Edits to an antibody Fv against HNS binding protein

The target was HNS binding protein, or possibly one domain of it. Its site combined a largely hydrophobic helical surface with acidic residues and neighbouring loops.

Target: MAITKRVRVTFDSKFVASTDDINEFTKVLVGYSKRFMAGDNTLKGDEMALAEMAAKEGVEAAVALSIKMAYSKAIKSELSDDYVTVSNIRVEIKQ

Starting Fv: VH: QVQLVQSGAEVKKPGASVKVSCKAFGYTSTNDVAHWVRQAPGQGLEWVGWIFMDLGMTRYAQKFQGRVTMTRDTSISTAYMELSRLRSDDTAVYYCARYYIGFLGLDGEYWGQGTMVTVSS VL: DIQMTQSPSSVSASVGDRVTIACQASQSIDDDLNWYQQRPGKAPQLLIYKADSLDSGVPSRFSGSGSGTDFTLTINSLQPEDFATYYCQQYYIVPRTFGGGTKLEIK

Predicted starting complex, target first:
Amino acid sequence: MAITKRVRVTFDSKFVASTDDINEFTKVLVGYSKRFMAGDNTLKGDEMALAEMAAKEGVEAAVALSIKMAYSKAIKSELSDDYVTVSNIRVEIKQ
Amino acid sequence: QVQLVQSGAEVKKPGASVKVSCKAFGYTSTNDVAHWVRQAPGQGLEWVGWIFMDLGMTRYAQKFQGRVTMTRDTSISTAYMELSRLRSDDTAVYYCARYYIGFLGLDGEYWGQGTMVTVSS
Amino acid sequence: DIQMTQSPSSVSASVGDRVTIACQASQSIDDDLNWYQQRPGKAPQLLIYKADSLDSGVPSRFSGSGSGTDFTLTINSLQPEDFATYYCQQYYIVPRTFGGGTKLEIK
């Protein structure tokens, strides 16, 4: 007989990026924005989401989205196992 | 340039413990995960576990549960793996691999040079 | 645990050939799959992440495809420096698991 419980976990983490990393990523996002505006249909999944965000809301918003996506993916893959399914991940960027 | 440098080769007797270190240079962030992977001579790759450098949270492969402890010292950007009650079949090269939880498309993964641990009577 | 089955275990090919290496997961891993290259005496190096995304600095002759349970690494126009062992690895759930490896030998 199986036992199923729902659990909520909340923790804070410190995101640190160098100026070089930020500059490099900004170049990537500018490229995505240009490809989105040109109607490039080779953009897929997360690339399309970042490209659209960068084009419509600006590079700063796309940086925030990328951080949320990276944390969400890492949390899901590193905490999931045969017994635990991780879902409904919320990532909030604090000032 | 990010570089991971591991501690030197170790020769141990069965029943002893070994502690391998993995220090990052050119990278001081704590938002990375340090994975430990081993490779017995002539064999494939086997995952041992990971430690999240920020929070110190760990996950270990079941076969190592109870024998492995992963720790870190964030002030020197160093991860550690300690394996106790060594057996001859623990003889392997132990690699650390660290990846930066960063921006999608710019995540970095870096590998140490490996540490040979030989367990023999 | 998710088992990763890699085929072939070895392959011999000539410079300029197209080589494919298969990897099969025992259950769906979506696209959470890495490909690694390991040259003799060296640490593994990431080639492809997320099944089809090339890591920085990886030549465009490398490509990955697949999702779910079946994945392929393709090397177009094989070069002498591609002599190595290749591993797939899933990161969908813990424990992370590797395929058995494919040794690529240049004729």

Binder residues are marked HC (heavy chain) or LC (light chain), and unmarked residues belong to the target. Numbering is sequential along each chain, not by an antibody scheme. All structures, and every verdict on whether an edit strengthened, weakened or maintained binding, were computed rather than measured.

In the starting model, HC CDR3 laid hydrophobic side chains against F15, F25 and nearby helical residues, while HC CDR2 and LC CDR3 met the stretch from E78 to D81. Each mutant was made from, and compared with, the best design so far, called the template.

1. The combination of HC D54N, HC F103W and LC R96Y was predicted to be strongly deleterious. In the template, HC D54 hydrogen-bonded to S13 and the K14 backbone, HC F103 sat among F15, I22, F25 and I67, and LC R96 formed a salt bridge with E78. The mutant could not be placed reliably, so crowding by tryptophan and loss of the charge pair remained only possible causes.

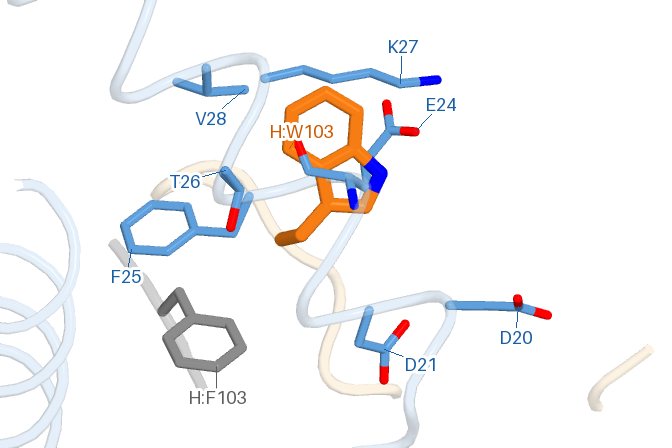
HC F103W overlaid on the template's pose near D21, E24 and F25, with the old side chain gray, the new one orange and target residues blue. Here and below, any dashes link polar atoms that lie close in one sampled model; some don't hold up in repeat predictions, and the text doesn't count them.

2. HC F103L increased predicted affinity. Leucine kept the ring's contacts with F15, A17, D21, I22, F25 and I67, though not V63, and took over a backbone hydrogen bond to S66 from HC L104. That neighbour moved from D46 to F25 and V28. A smaller but still substantial hydrophobe may have let the loop settle better. This mutant became the template.

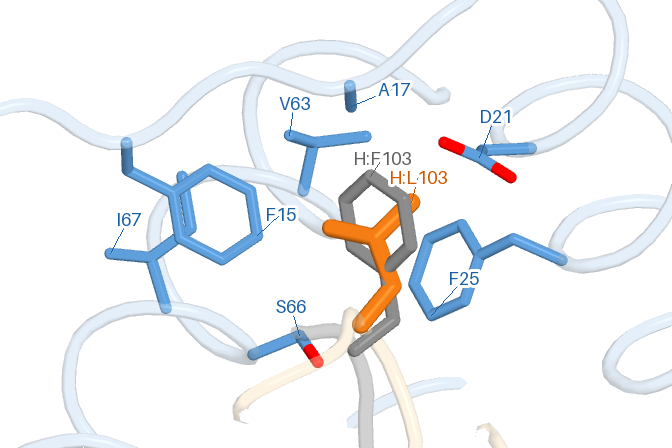
HC F103L among F15, F25, V63, S66 and I67.

3. With LC Y91L and LC I93L, predicted affinity decreased. LC Y91 had only grazed S77, whereas LC I93 had rested against S80 and D81. No dependable model of the complex emerged, leaving the cause and the responsible edit unknown.

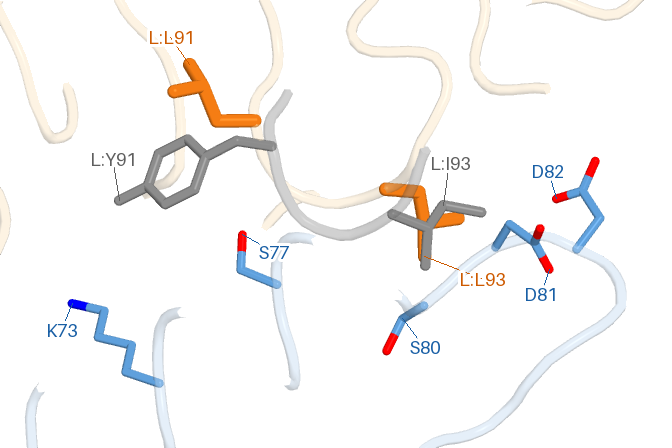
LC Y91L and LC I93L near S77, S80 and D81.

4. Together, HC M57F, HC G105D and LC I93R were predicted to be beneficial. HC F57 lay against F11, where methionine had met L79. HC D105 reached V28 and hydrogen-bonded to Y32, despite the nearby like charge of E47; glycine had made no lasting contact. LC R93 stayed against S80 and D81 and added a hydrogen bond to the D81 backbone, its positive charge plausibly suiting this acidic loop. The S66 bond also returned to HC L104. No edit could be credited alone, and all three were carried forward.

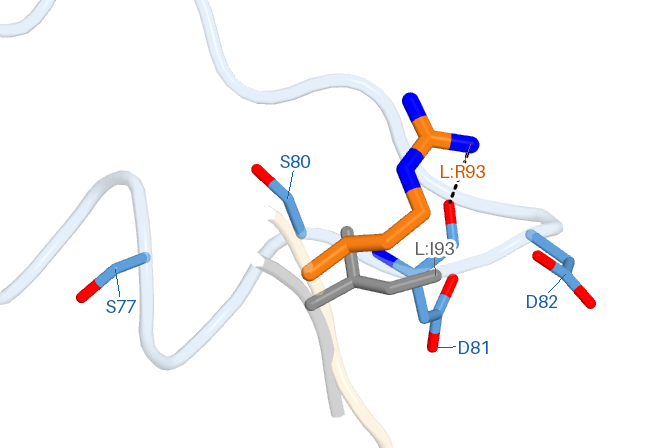
LC I93R beside S80, D81 and D82.

5. HC F52W was predicted to be neutral. Phenylalanine had merely brushed S13, while tryptophan reached A74, I75 and E78. However, HC Y99 lost its hydrogen bond and packing with E78, so the larger ring may have traded one interaction for another. The template was retained.

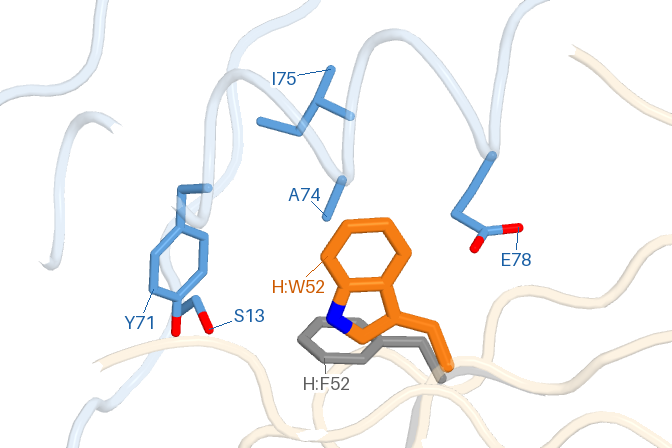
HC F52W with S13, A74, I75 and E78.

6. Pairing HC G102L with HC D105I lowered predicted affinity. HC L102 gained packing against F15, A17 and D21, and HC I105 lay against F25, V28, Y32 and L50. The hydrogen bond to Y32 disappeared, as did that between HC Y99 and E78. The added hydrophobic contact apparently did not repay these losses, or the loop needed glycine's flexibility.

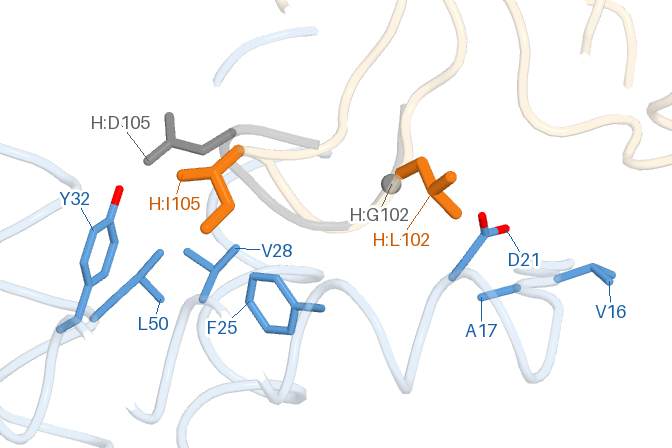
HC G102L and HC D105I near A17, D21, F25 and Y32.

7. Predicted affinity fell sharply with HC L103F, LC R93Q and LC R96L. The mutant had no trustworthy docked structure. It restored the less favored phenylalanine beside F15 and F25 and removed positive charges facing D81 and E78. As in mutant 1, the LC R96 salt bridge was eliminated, which suggested, without isolating, a role for that pair.

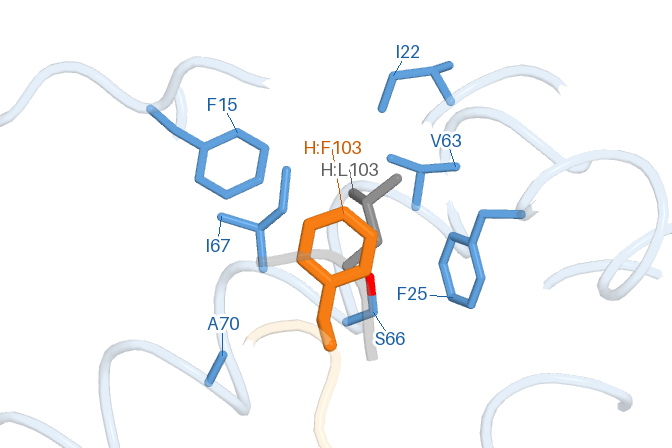
HC L103F among F15, I22, F25 and I67.

8. HC F57M with HC L106I left predicted affinity about the same. Methionine returned from F11 to L79, and HC I106 kept leucine's contacts with E24 and F25 while adding D21. Both positions seemed to tolerate these hydrophobic exchanges, although opposing effects could have cancelled. Neither edit was kept.

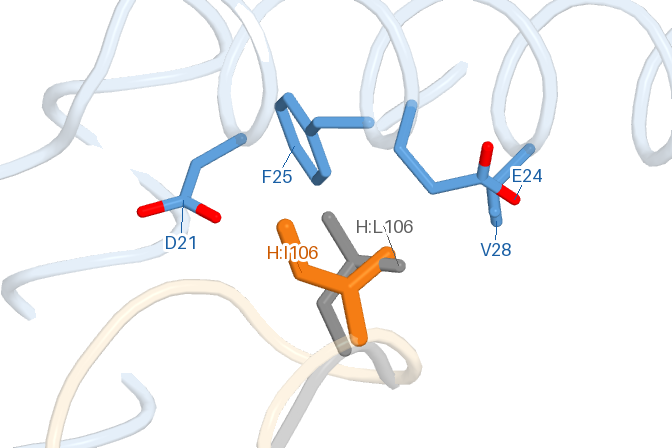
HC L106I beside D21, E24 and F25.

9. The mutant bearing HC T28D and HC Y100R showed increased predicted affinity. HC D28 settled against V16, which threonine had scarcely reached. HC R100 exchanged tyrosine's hydrogen bond to the V16 backbone for a salt bridge with D21, and HC N31 gained hydrogen bonds to Y71 and the K14 backbone. Pairing an acid at the rim of the hydrophobic surface was a plausible contributor, though the edits were not separated. Both entered the template.

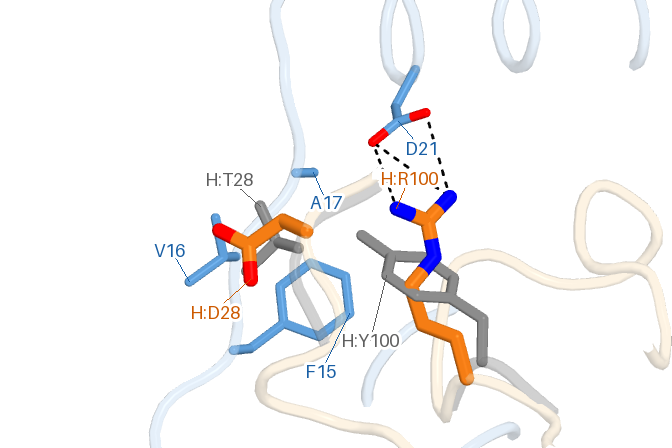
HC T28D and HC Y100R near V16 and D21.

10. HC L103T was predicted to be strongly deleterious. Leucine had contacted F15, D21, F25 and V63, and no reliable binding mode was found with threonine. A short, polar, β-branched side chain probably filled this mostly nonpolar pocket poorly.

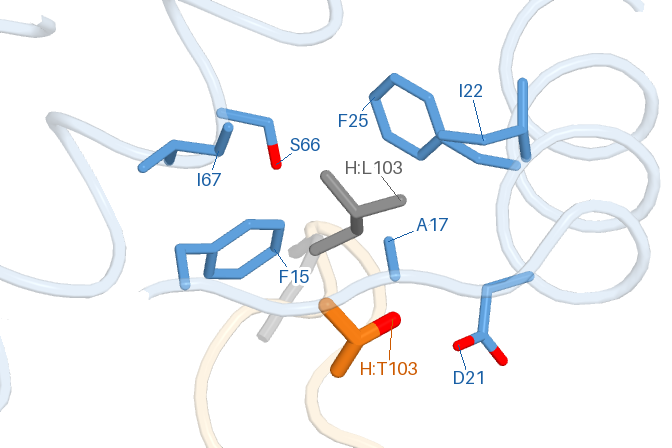
HC L103T overlaid on the template's pose near F15, I22, F25 and I67.

11. A large decrease in predicted affinity followed HC D54I and LC R93N. Isoleucine touched K14 but could not reproduce aspartate's hydrogen bonds to S13 and the K14 backbone. LC N93 remained against S80 and D81 but lacked the salt bridge that arginine by then made with D82. HC N31 also lost its bonds to K14 and Y71. New contacts with S13 and V16 seemingly could not replace these polar anchors.

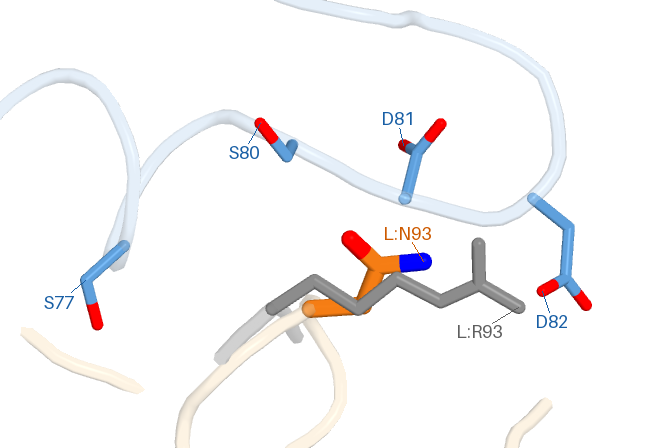
LC R93N beside S80, D81 and D82.

12. HC R100Y combined with HC I101V was predicted to be highly deleterious. Tyrosine regained its bond to the V16 backbone at the cost of the D21 salt bridge. Valine, one carbon shorter than isoleucine, kept Y71 and A74 but no longer reached A70. Either loss, or both, could have mattered.

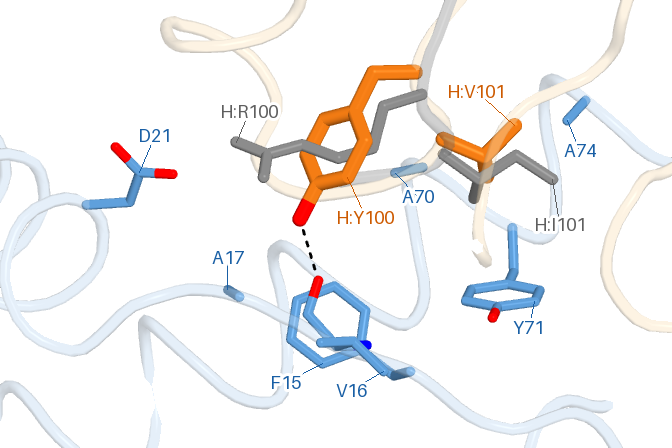
HC R100Y and HC I101V with V16, D21, A70, Y71 and A74.

13. LC S53G was predicted to be neutral. Serine's hydrogen bond to K44 vanished, and glycine made no persistent contact. The bond probably contributed little, as is common for a flexible lysine that water can solvate instead. The template kept serine.

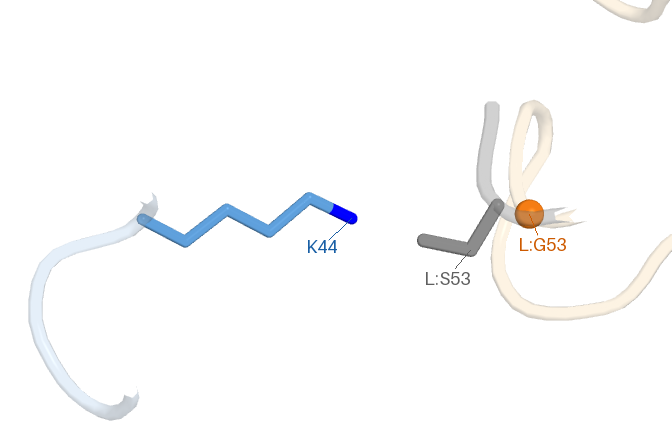
LC S53G beside K44.

14. HC I101F, HC G102R and HC L106F jointly decreased predicted affinity. HC F101 exchanged A70 for F15, and HC R102, like glycine, only skimmed the target. HC F106 lost leucine's packing against D21, E24 and F25, while HC L104 lost its L50 contact and S66 bond. The added bulk may have unseated the loop.

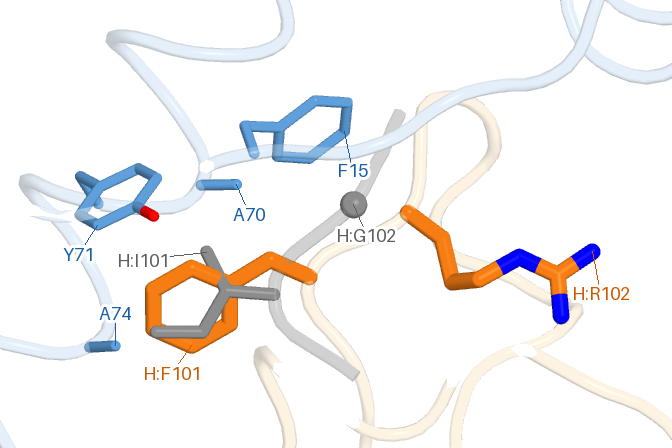
HC I101F and HC G102R near F15, A70, Y71 and A74.

15. With HC I101Y, LC R93K and LC V94L, predicted affinity dropped steeply. Tyrosine left A70 and Y71 and hydrogen-bonded to E78, which HC Y99 released. Lysine kept the positive charge but not the D82 salt bridge. LC L94 preserved the backbone bond with S80 but lost contact with D81. Side-chain shape thus appeared to matter even where charge or hydrophobicity was conserved, although no edit was isolated.

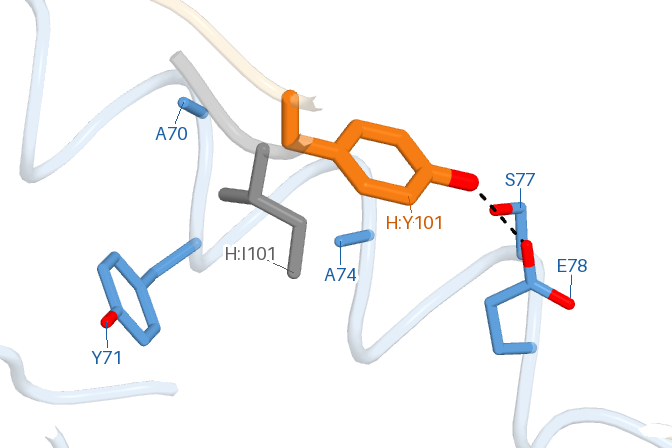
HC I101Y among A70, Y71, A74 and E78.

16. The set HC L103A, HC L104N and LC Y92R was predicted to be severely deleterious. The leucines had covered F15, F25, V63, D46 and L50, whereas LC Y92 had lain at the fringe, by K76 and S77. The mutant's placement was too uncertain to interpret, but a penalty for stripping hydrophobic bulk from the loop tip would agree with mutant 10.

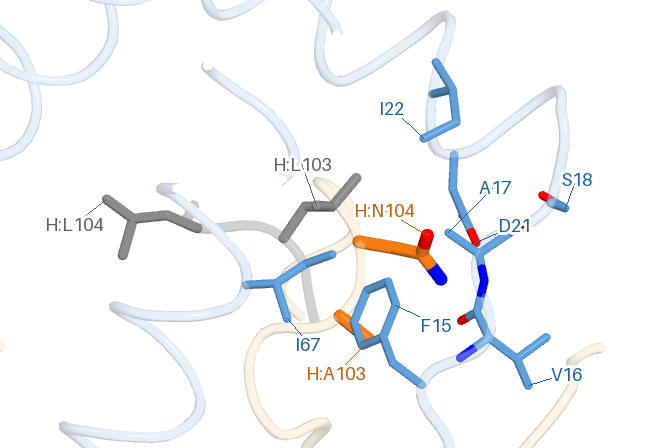
HC L103A and HC L104N overlaid on the template's pose near F15, D21, I22 and I67.

17. HC I101M, HC G102A and LC S53N together reduced predicted affinity. Methionine still met A70, Y71 and A74, alanine remained marginal, and asparagine still bonded to K44, so the edited residues' contacts did not explain the result. Elsewhere, HC L104 lost its S66 bond and LC R93 its packing against D82, perhaps reflecting a small shift in fit.

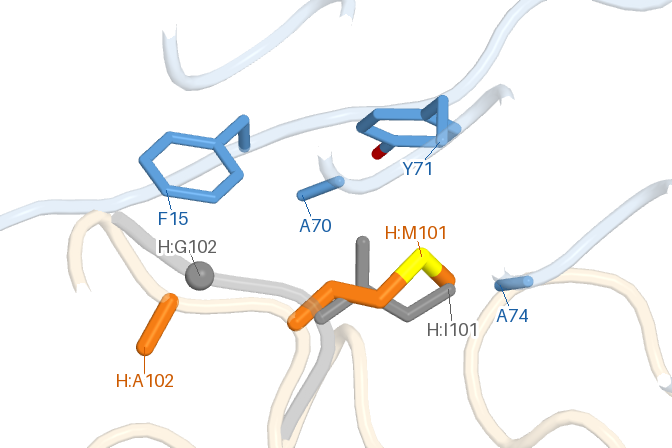
HC I101M and HC G102A near F15, A70, Y71 and A74.

The best design overall was mutant 9, carrying HC T28D, HC M57F, HC Y100R, HC F103L, HC G105D and LC I93R. Its predicted affinity was far above that of the starting Fv, and its interface was modelled with moderate confidence.

Final Fv: VH: QVQLVQSGAEVKKPGASVKVSCKAFGYDSTNDVAHWVRQAPGQGLEWVGWIFMDLGFTRYAQKFQGRVTMTRDTSISTAYMELSRLRSDDTAVYYCARYRIGLLDLDGEYWGQGTMVTVSS VL: DIQMTQSPSSVSASVGDRVTIACQASQSIDDDLNWYQQRPGKAPQLLIYKADSLDSGVPSRFSGSGSGTDFTLTINSLQPEDFATYYCQQYYRVPRTFGGGTKLEIK

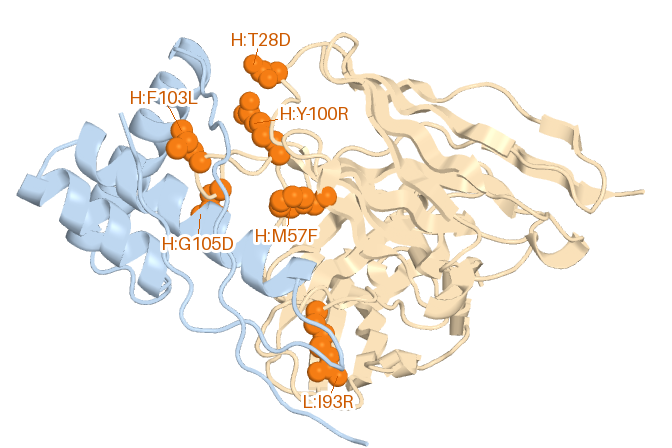
The final complex, with the target pale blue, the binder pale orange and side chains that differ from the start as orange spheres.

Against this target, the predictions favored an aliphatic HC CDR3 surrounded by polar anchors. HC I101 covered A70, Y71 and A74, HC L103 sat between F15, F25 and V63, HC L104 met L50, and HC L106 lay against E24 and F25. The evidence was clearest at HC position 103, where single edits placed leucine above phenylalanine and far above threonine.

Around this core, the favored design paired target acids with arginines: HC R100 with D21, LC R96 with E78, HC R59 with D81 and LC R93 with D82. HC D54 and HC D105 supplied hydrogen bonds to S13 and Y32, respectively. HC positions 52 and 57 and LC position 53 tolerated the alternatives tried. The predictions disfavored small or polar residues at the loop tip, replacement of HC I101 or HC G102, and removal of HC D54 or the arginines that were tested, although most of this evidence came from combined edits.